Sequence Changes in a Minibinder Against a Histidine Phosphatase

We start with an 80-residue, three-helix minibinder and its target, a bacterial protein of the histidine phosphatase family.

Target: MQPFLFLRHGQSTANRDGVIAGSTDAALTELGEAQAREAAAALAGSGIRRIVASPLSRALRTAEAVADALGLPVETDAGLVERDWGVLEGQPLAARDGYFTNPEGGESWEAFRDRAWAACQPIIAAGPAPLARPSPVLIVAHAGIMRVLRDRLGLDFEAKGVANALPMRFTPPDSAGLPWTLEPVTKLQPEPASTPVIV

Starting binder: SLEAERAAEEARQEYRKAAEKFLAVLESGKGTPDEIDESFRELKKRHKEFMEALEKVEGSEEFMELVEAVFQEFLQWFSN

A model of the two together, with the target as the first chain:
């Protein structure tokens, strides 16, 4: 296994409005477009040779910003779409009974985990790297996909999730197995304190 | 009324305990799926009870908006 990069899409209208998108094709906001361009700049020196994205527009548009900056095509993989939240899509975030609770008409956590891993695993297990060239793949997808990757690669659950459009690097351990490590590609300016205030 | 204000303060303290527990479970990195979802359900339950108690307090509308806005930040923090 080789190091790979992950990028959650920029802010979507669903993120801005606090509603559940899942498989619903919520678009990037203007802020999301700007975040995608900022992420593209942060990734310029990373040696990316392949970009694979969720076909949902928020992820695809984010990937296209990176691809345009790097002069690369974007591949899509339907297995990278966000967890289908069924009847909860379009509803406020509070409508969830819990993140791991199974939504009516959607994917159970286990079904989503297995689908997402089946898509990610062959991308991560890419063949031999090109001679003398770094060859990290970039996966552009969703917070749910990041959570599946954390689970499968031996990392603890991260409640905050990954920030919109913050490029992340997954690095395998020195010996085969688990756990992997996860770090930002660059040390970005601190985002505003995001820990909720308790009133 | 004084009774309503006392009930709201008690509900506030229960909500604060639930919020602190939810953050602690999540920030530990060791919460199981069941523990995470149960602490989230408790947070929602206590938030609802707090908002209901505040509704009975004269002039609470602006504070209720603040409590709701902060709660939405908790939800965003746990969002996809």
């Amino acid at each position: 296994m080789q190091p790979f990069l992950f990028l959650r899409h920029g802010q979507s209208t669903a993120n801005r409005d606090g509603v559940i998108a899942g498989s619903t094709d919520a678009a990037l906001t203007e802020l999301g477009e700007a975040q995608a361009r900022e992420a593209a700049a942060a990734l310029a020196g990373s040696g990316i040779r392949r970009i694979v994205a969720s076909p949902l527009s928020r992820a695809l548009r984010t990937a296209e910003a990176v691809a345009d900056a790097l002069g690369l095509p974007v591949e899509t993989d339907a297995g990278l779409v966000e967890r289908d939240w069924g009847v909860l899509e379009g509803q406020p975030l509070a409508a969830r009974d819990g993140y791991f609770t199974n939504p009516e008409g959607g994917e159970s956590w286990e079904a989503f985990r297995d689908r997402a891993w089946a898509a990610c695993q062959p991308i991560i297990a890419a063949g031999p790297a090109p001679l003398a060239r770094p060859s990290p793949v970039l996966i552009v997808a969703h917070a749910g996909i990041m959570r599946v990757l954390r689970d499968r690669l031996g990392l603890d659950f991260e409640a905050k999730g990954v920030a919109n459009a913050l490029p992340m690097r997954f690095t395998p351990p020195d010996s085969a197995g688990l756990p992997w490590t996860l770090e930002p590609v660059t040390k970005l300016q601190p985002e505003p304190a995001s820990t909720p205030v308790i009133v | 009324s004084l009774e309503a204000e006392r009930a709201a303060e008690e509900a506030r303290q229960e909500y604060r305990k639930a919020a602190e527990k939810f953050l602690a479970v999540l920030e530990s990195g060791k919460g199981t799926p069941d523990e995470i979802d149960e602490s989230f359900r408790e947070l929602k339950k206590r938030h609802k009870e707090f908002m209901e108690a505040l509704e009975k307090v004269e002039g609470s509308e602006e504070f209720m908006e603040l409590v709701e806005a902060v709660f939405q930040e908790f939800l965003q923090w746990f969002s996809n």

The binder's first helix lies against the target's C-terminal tail, at I198 and V199. Its second meets the target loop from R96 to T101. Its third runs from the target's tail past L93 and A94, bringing the binder's last residues up to target R8, N15 and R147. All structures and outcomes here come from computation, not from experiment.

We first make S79D and N80D at the binder's tip, where S79 touches target L93 and the backbone of N80 hydrogen-bonds to target R8 and N15. True or false: the binder is predicted to hold the target less well than before. False; it does better, and we keep both mutations. D79 forms a salt bridge with target R8, while D80 forms one with R96 and bonds to the backbone of A21 and G22. Acids probably suit this arginine-rich pocket, despite target E82 nearby.

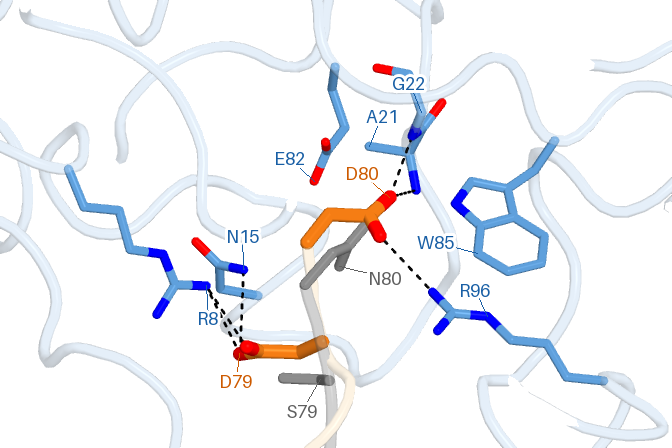
S79D and N80D near target R8, N15, E82 and R96, with old side chains gray, new ones orange and target residues blue. The close-ups each come from a single predicted structure, whose polar contacts are dashed; a bond that most other predictions lack is treated as absent in the text.

Next, V67A shortens a side chain resting on target V199, and D80N removes the charge paired with R96. Is this variant predicted to bind worse than the best design so far? Yes, it is worse. A67 hardly reaches V199, and N80 gives up the salt bridge and the bonds to A21 and G22. Either loss could be responsible.

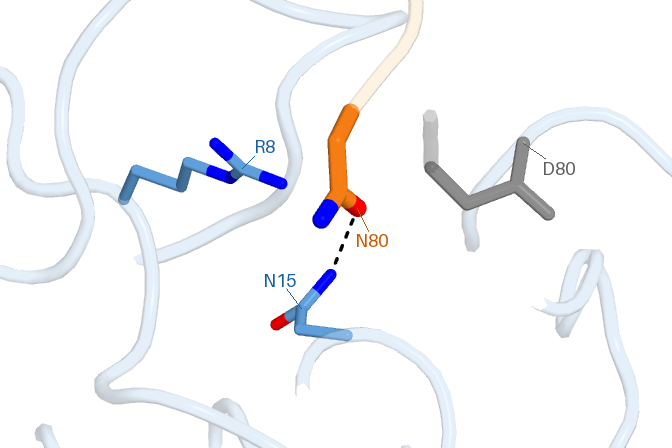
D80N beside target R8 and N15, with the old binder laid onto the new pose.

Binder R41 forms a salt bridge with target D97, and V70 sits against V199. Are R41K and V70W harmful or helpful to predicted binding? Harmful, apparently. W70 adds contact with target V197, but K41 loses the salt bridge. Lysine keeps the charge, yet may lack the reach this pairing needs.

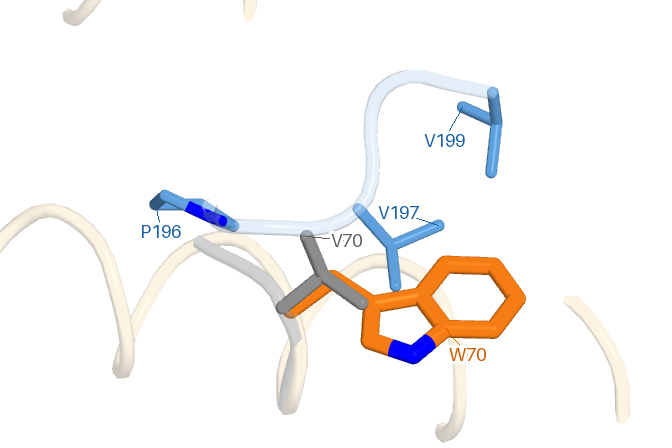
V70W beside target P196, V197 and V199.

Now take P33F, F78Y and D80Y. P33 touches target F100, F78 nestles against Y99 and F157, and D80 occupies the arginine pocket. True or false: predicted binding falls below the best design so far. True, and by a long way. F33 gains target W109, but Y78 turns toward T195 and Y80 moves to G98 and Y99. Two displaced anchors probably outweigh the added contact.

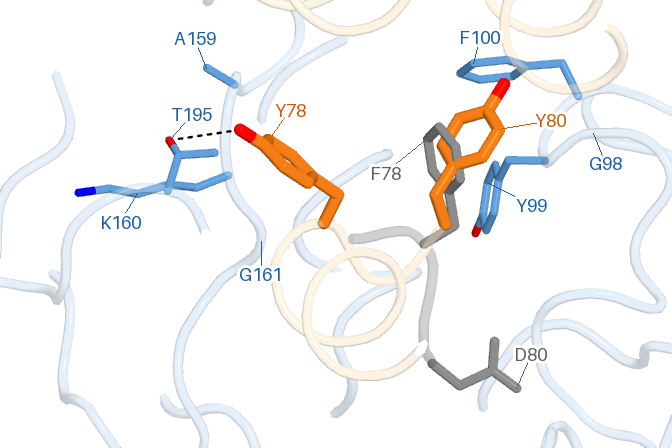
F78Y and D80Y near target G98, Y99 and T195, with the old binder laid onto the new pose.

Binder R16 hydrogen-bonds to the backbone of the target's tail, D37 bonds along target Y99 to T101, and F40 lies on D97 and G98. Is a variant with R16I, D37L and F40Y worse in the prediction? Yes, far worse. The model cannot place it reliably, so we have no new contacts to read. Isoleucine and leucine side chains cannot hydrogen-bond, which offers a likely explanation.

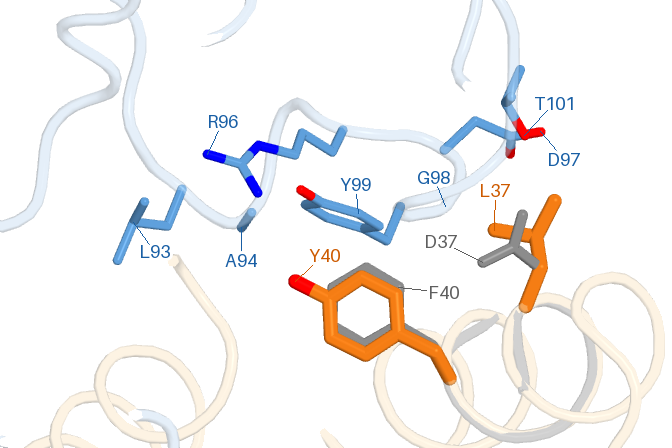
D37L and F40Y near target D97 to T101, with the variant laid onto the earlier design's pose.

What about L26I, P33V and F78V, where the old residues touch target A159, F100 and the Y99–F157 pair, respectively? Do they harm or help modelled binding? They harm it, apparently. V33 picks up F157, but I26 only grazes A159, and V78 leaves both aromatic rings. Valine seems too short for position 78.

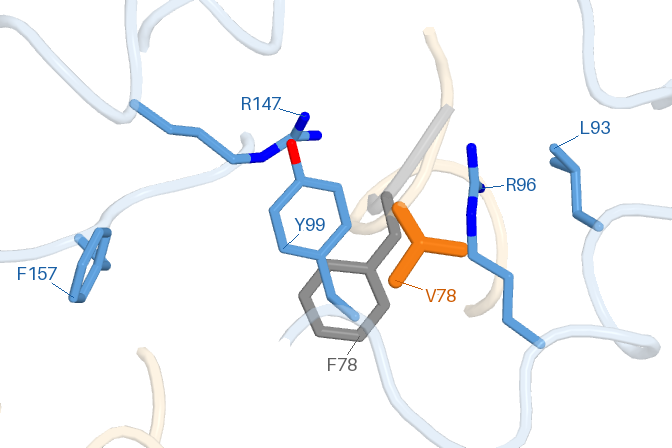
F78V among target R96, Y99 and F157.

Binder L66 touches target V199, E73 touches P196, and F78 still lies against Y99 and F157. True or false: L66M, E73K and F78N weaken predicted binding. True. M66 and K73 scarcely meet their partners, and N78 trades the rings for a hydrogen bond to target R147. That polar contact may be poor payment for the lost hydrophobic surface.

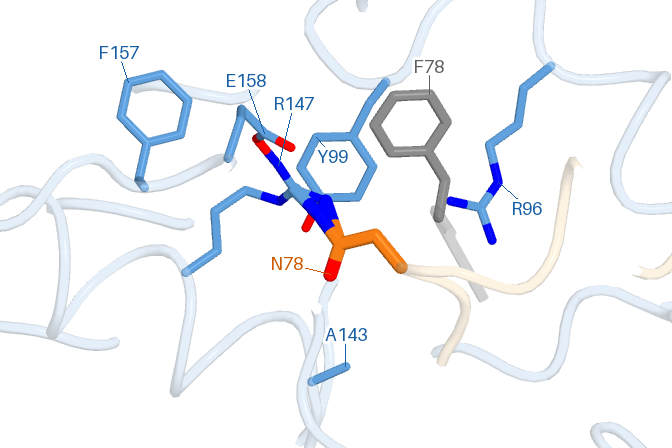
F78N near target Y99, R147 and F157.

A19Y and E73W put large rings at binder positions touching target I198 and P196. Is this variant expected to bind worse? No, it is about equivalent, and we do not carry it forward. Y19 bonds to the I198 backbone and W73 reaches target S194, but binder R16 loses much of its hold on the tail. The gains and losses appear to cancel.

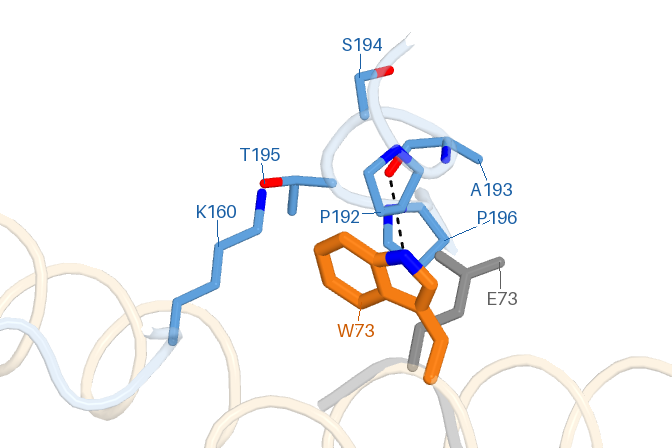
E73W beside target S194 and P196.

Binder K44 donates hydrogen bonds to the backbone of target A94 and R96, and D80 pairs with the R96 side chain. Are K44D and D80Q harmful or helpful in the model? Very harmful, apparently, and no dependable pose emerges. Aspartate cannot replace lysine as a donor to carbonyl oxygens, and glutamine lacks the tip's negative charge, so both are suspects.

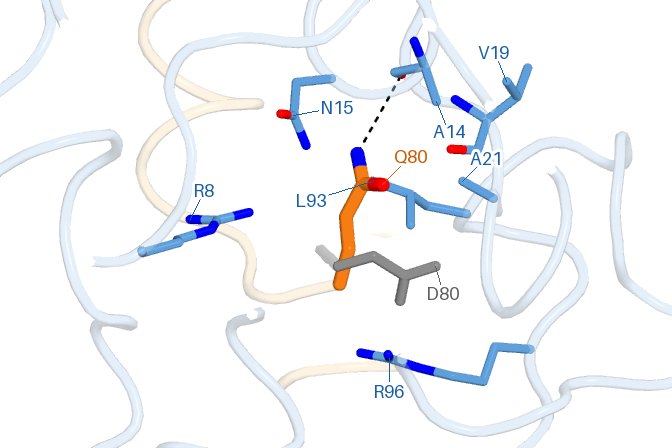
D80Q near target R8, N15 and R96.

Now consider E27R and W77G. E27 just brushes target T195, while W77 covers A159, K160 and P196. True or false: the predicted binding gets worse. True. R27 bonds to the backbone of target S194, but glycine loses all that packing, and binder R16 drops its bonds to the tail. Glycine may also loosen the helix.

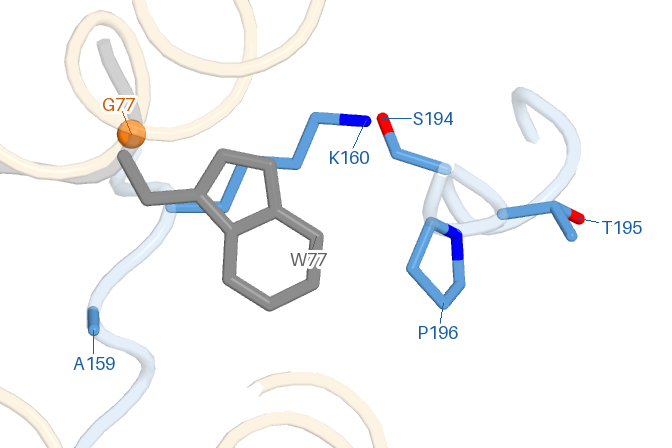
W77G near target A159, K160 and P196.

E20G and L75R replace binder residues resting on target I198 and on L93 and A94. Is this variant predicted to be worse? Yes, much worse. G20 has almost no contact, R75 leaves L93, and binder F40 comes off D97 and G98. A charge on this small hydrophobic patch, or a glycine within the first helix, may disturb the wider fit.

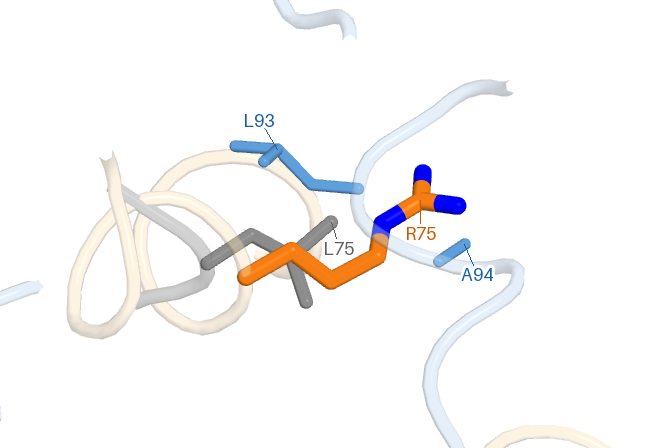
L75R beside target L93 and A94.

Binder E73 and W77 both touch target P196, and W77 also covers A159 and K160. Are E73Q and W77L harmful or helpful to computed binding? Helpful, apparently, and both stay. Q73 retains P196, L77 retains K160 and P196, and binder V70 now reaches target V197. Leucine evidently preserves packing that glycine could not, though the contacts do not clearly explain the gain.

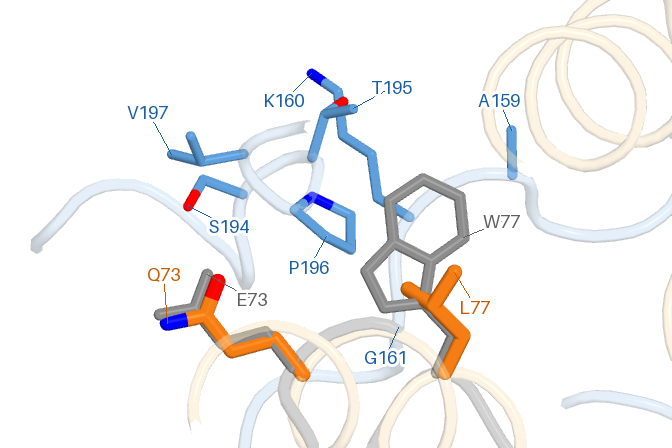
E73Q and W77L near target K160, P196 and V197.

Next come V70N, F74I and F78M. V70 touches target V197 and V199, F74 touches P196, and F78 meets Y99 and F157. True or false: the binder is now expected to do less well than the best design so far. False; it does better, and we keep all three. N70 hydrogen-bonds to the backbone of V197 and V199, I74 stays on P196, and M78 fits against Y99 and A159. Binder G29 also gains a backbone bond to target F157. Asparagine probably satisfies the tail's exposed backbone while flexible methionine keeps position 78 hydrophobic, but we cannot divide the credit.

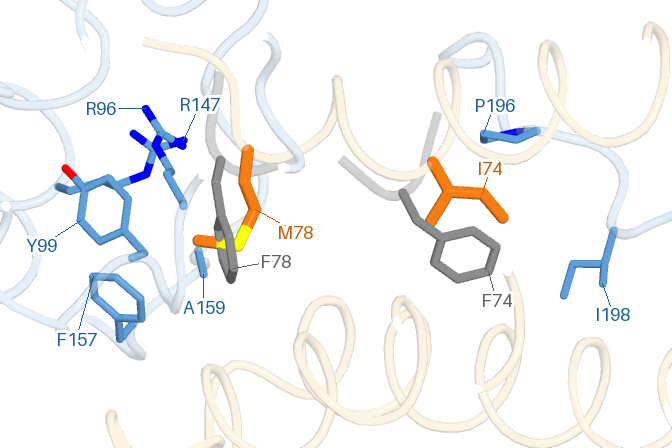
F74I and F78M near target Y99, F157, A159 and P196.

L66M and I74L exchange hydrophobic residues facing target V199 and P196. Is this variant worse in the prediction? No, it is roughly equal, and we leave the design as it was. Both contacts survive, although binder N70 loses its bond to V199. These positions seem to tolerate similar side chains.

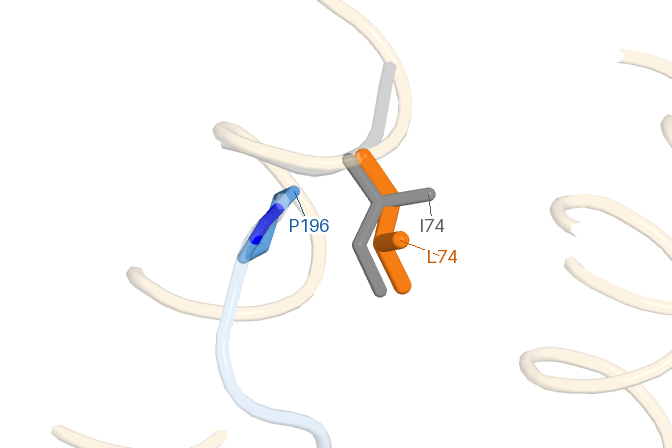
I74L beside target P196.

Binder E27 now skims target K160, and P33 rests on F100. Are E27N and P33S harmful or helpful to predicted binding? Neither, apparently, so they are not kept. N27 stays at the fringe and S33 still touches F100, though binder G29 loses its bond to F157. Neither original side chain looks essential.

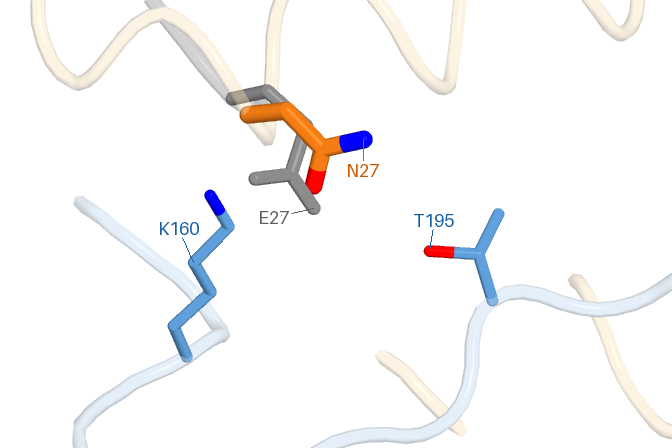
E27N near target K160 and T195.

Binder E20 lies against target I198, and D37 bonds to the Y99 to T101 backbone and the T101 side chain. True or false: E20P and D37N lower predicted binding. True, and sharply. P20 still touches I198, but N37 and binder R41 both lose their bonds to T101. An amide probably cannot match a carboxylate at accepting this cluster of hydrogen bonds, and proline may also distort the first helix.

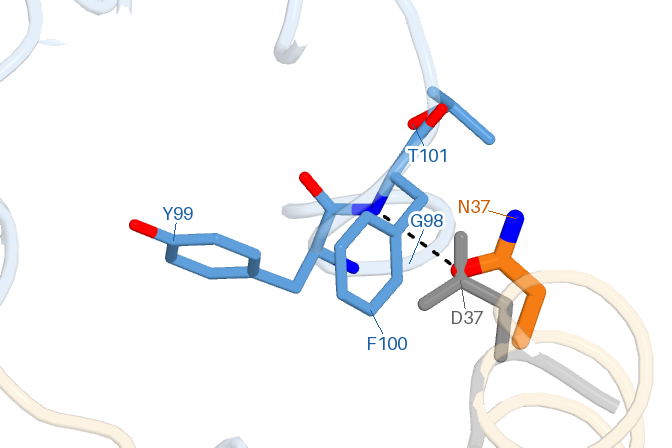
D37N beside target G98, Y99, F100 and T101.

The best design overall comes from the thirteenth step and carries V70N, E73Q, F74I, W77L, F78M, S79D and N80D. It is predicted to bind far better than the start, with a confidently modelled interface.

Final binder: SLEAERAAEEARQEYRKAAEKFLAVLESGKGTPDEIDESFRELKKRHKEFMEALEKVEGSEEFMELVEANFQQILQLMDD

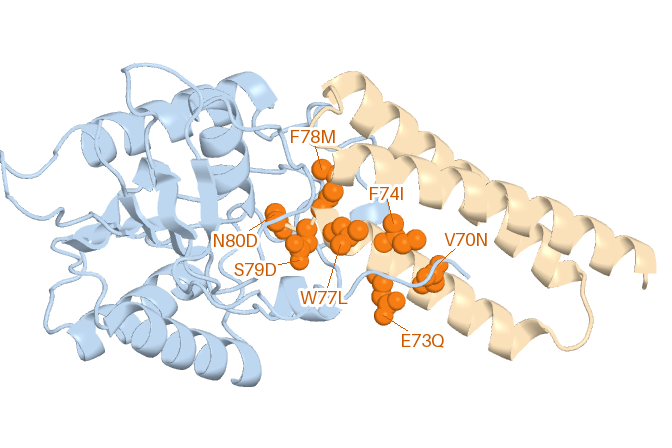
The whole final complex, with the target pale blue, the binder pale orange and side chains that differ from the start as orange spheres.

So what does this target want? Since mutations always came in groups, each single preference is an inference. The predictions favor aspartates at binder positions 79 and 80, in the pocket around target R8, although the salt bridge from D80 to R96 is absent from the final model. Along the target's A94 to T101 stretch, they favor the binder's D37 as a hydrogen-bond acceptor, R41 as a partner for D97, K44 as a backbone donor and F40 for packing. The target's tail suits binder R16 and N70, which bond to its backbone, with hydrophobic support from positions 66, 67 and 74. Medium-sized hydrophobic side chains suit the rest: leucine at 75 and 77, and methionine at 78.

The predictions argue against removing the acids at 37 and 80, reversing the charge at 44, placing a charge at 75, using short or polar residues at 78, and putting glycine or proline at helical positions such as 20. Extra bulk against the target's tail brings no predicted gain in the combinations tried.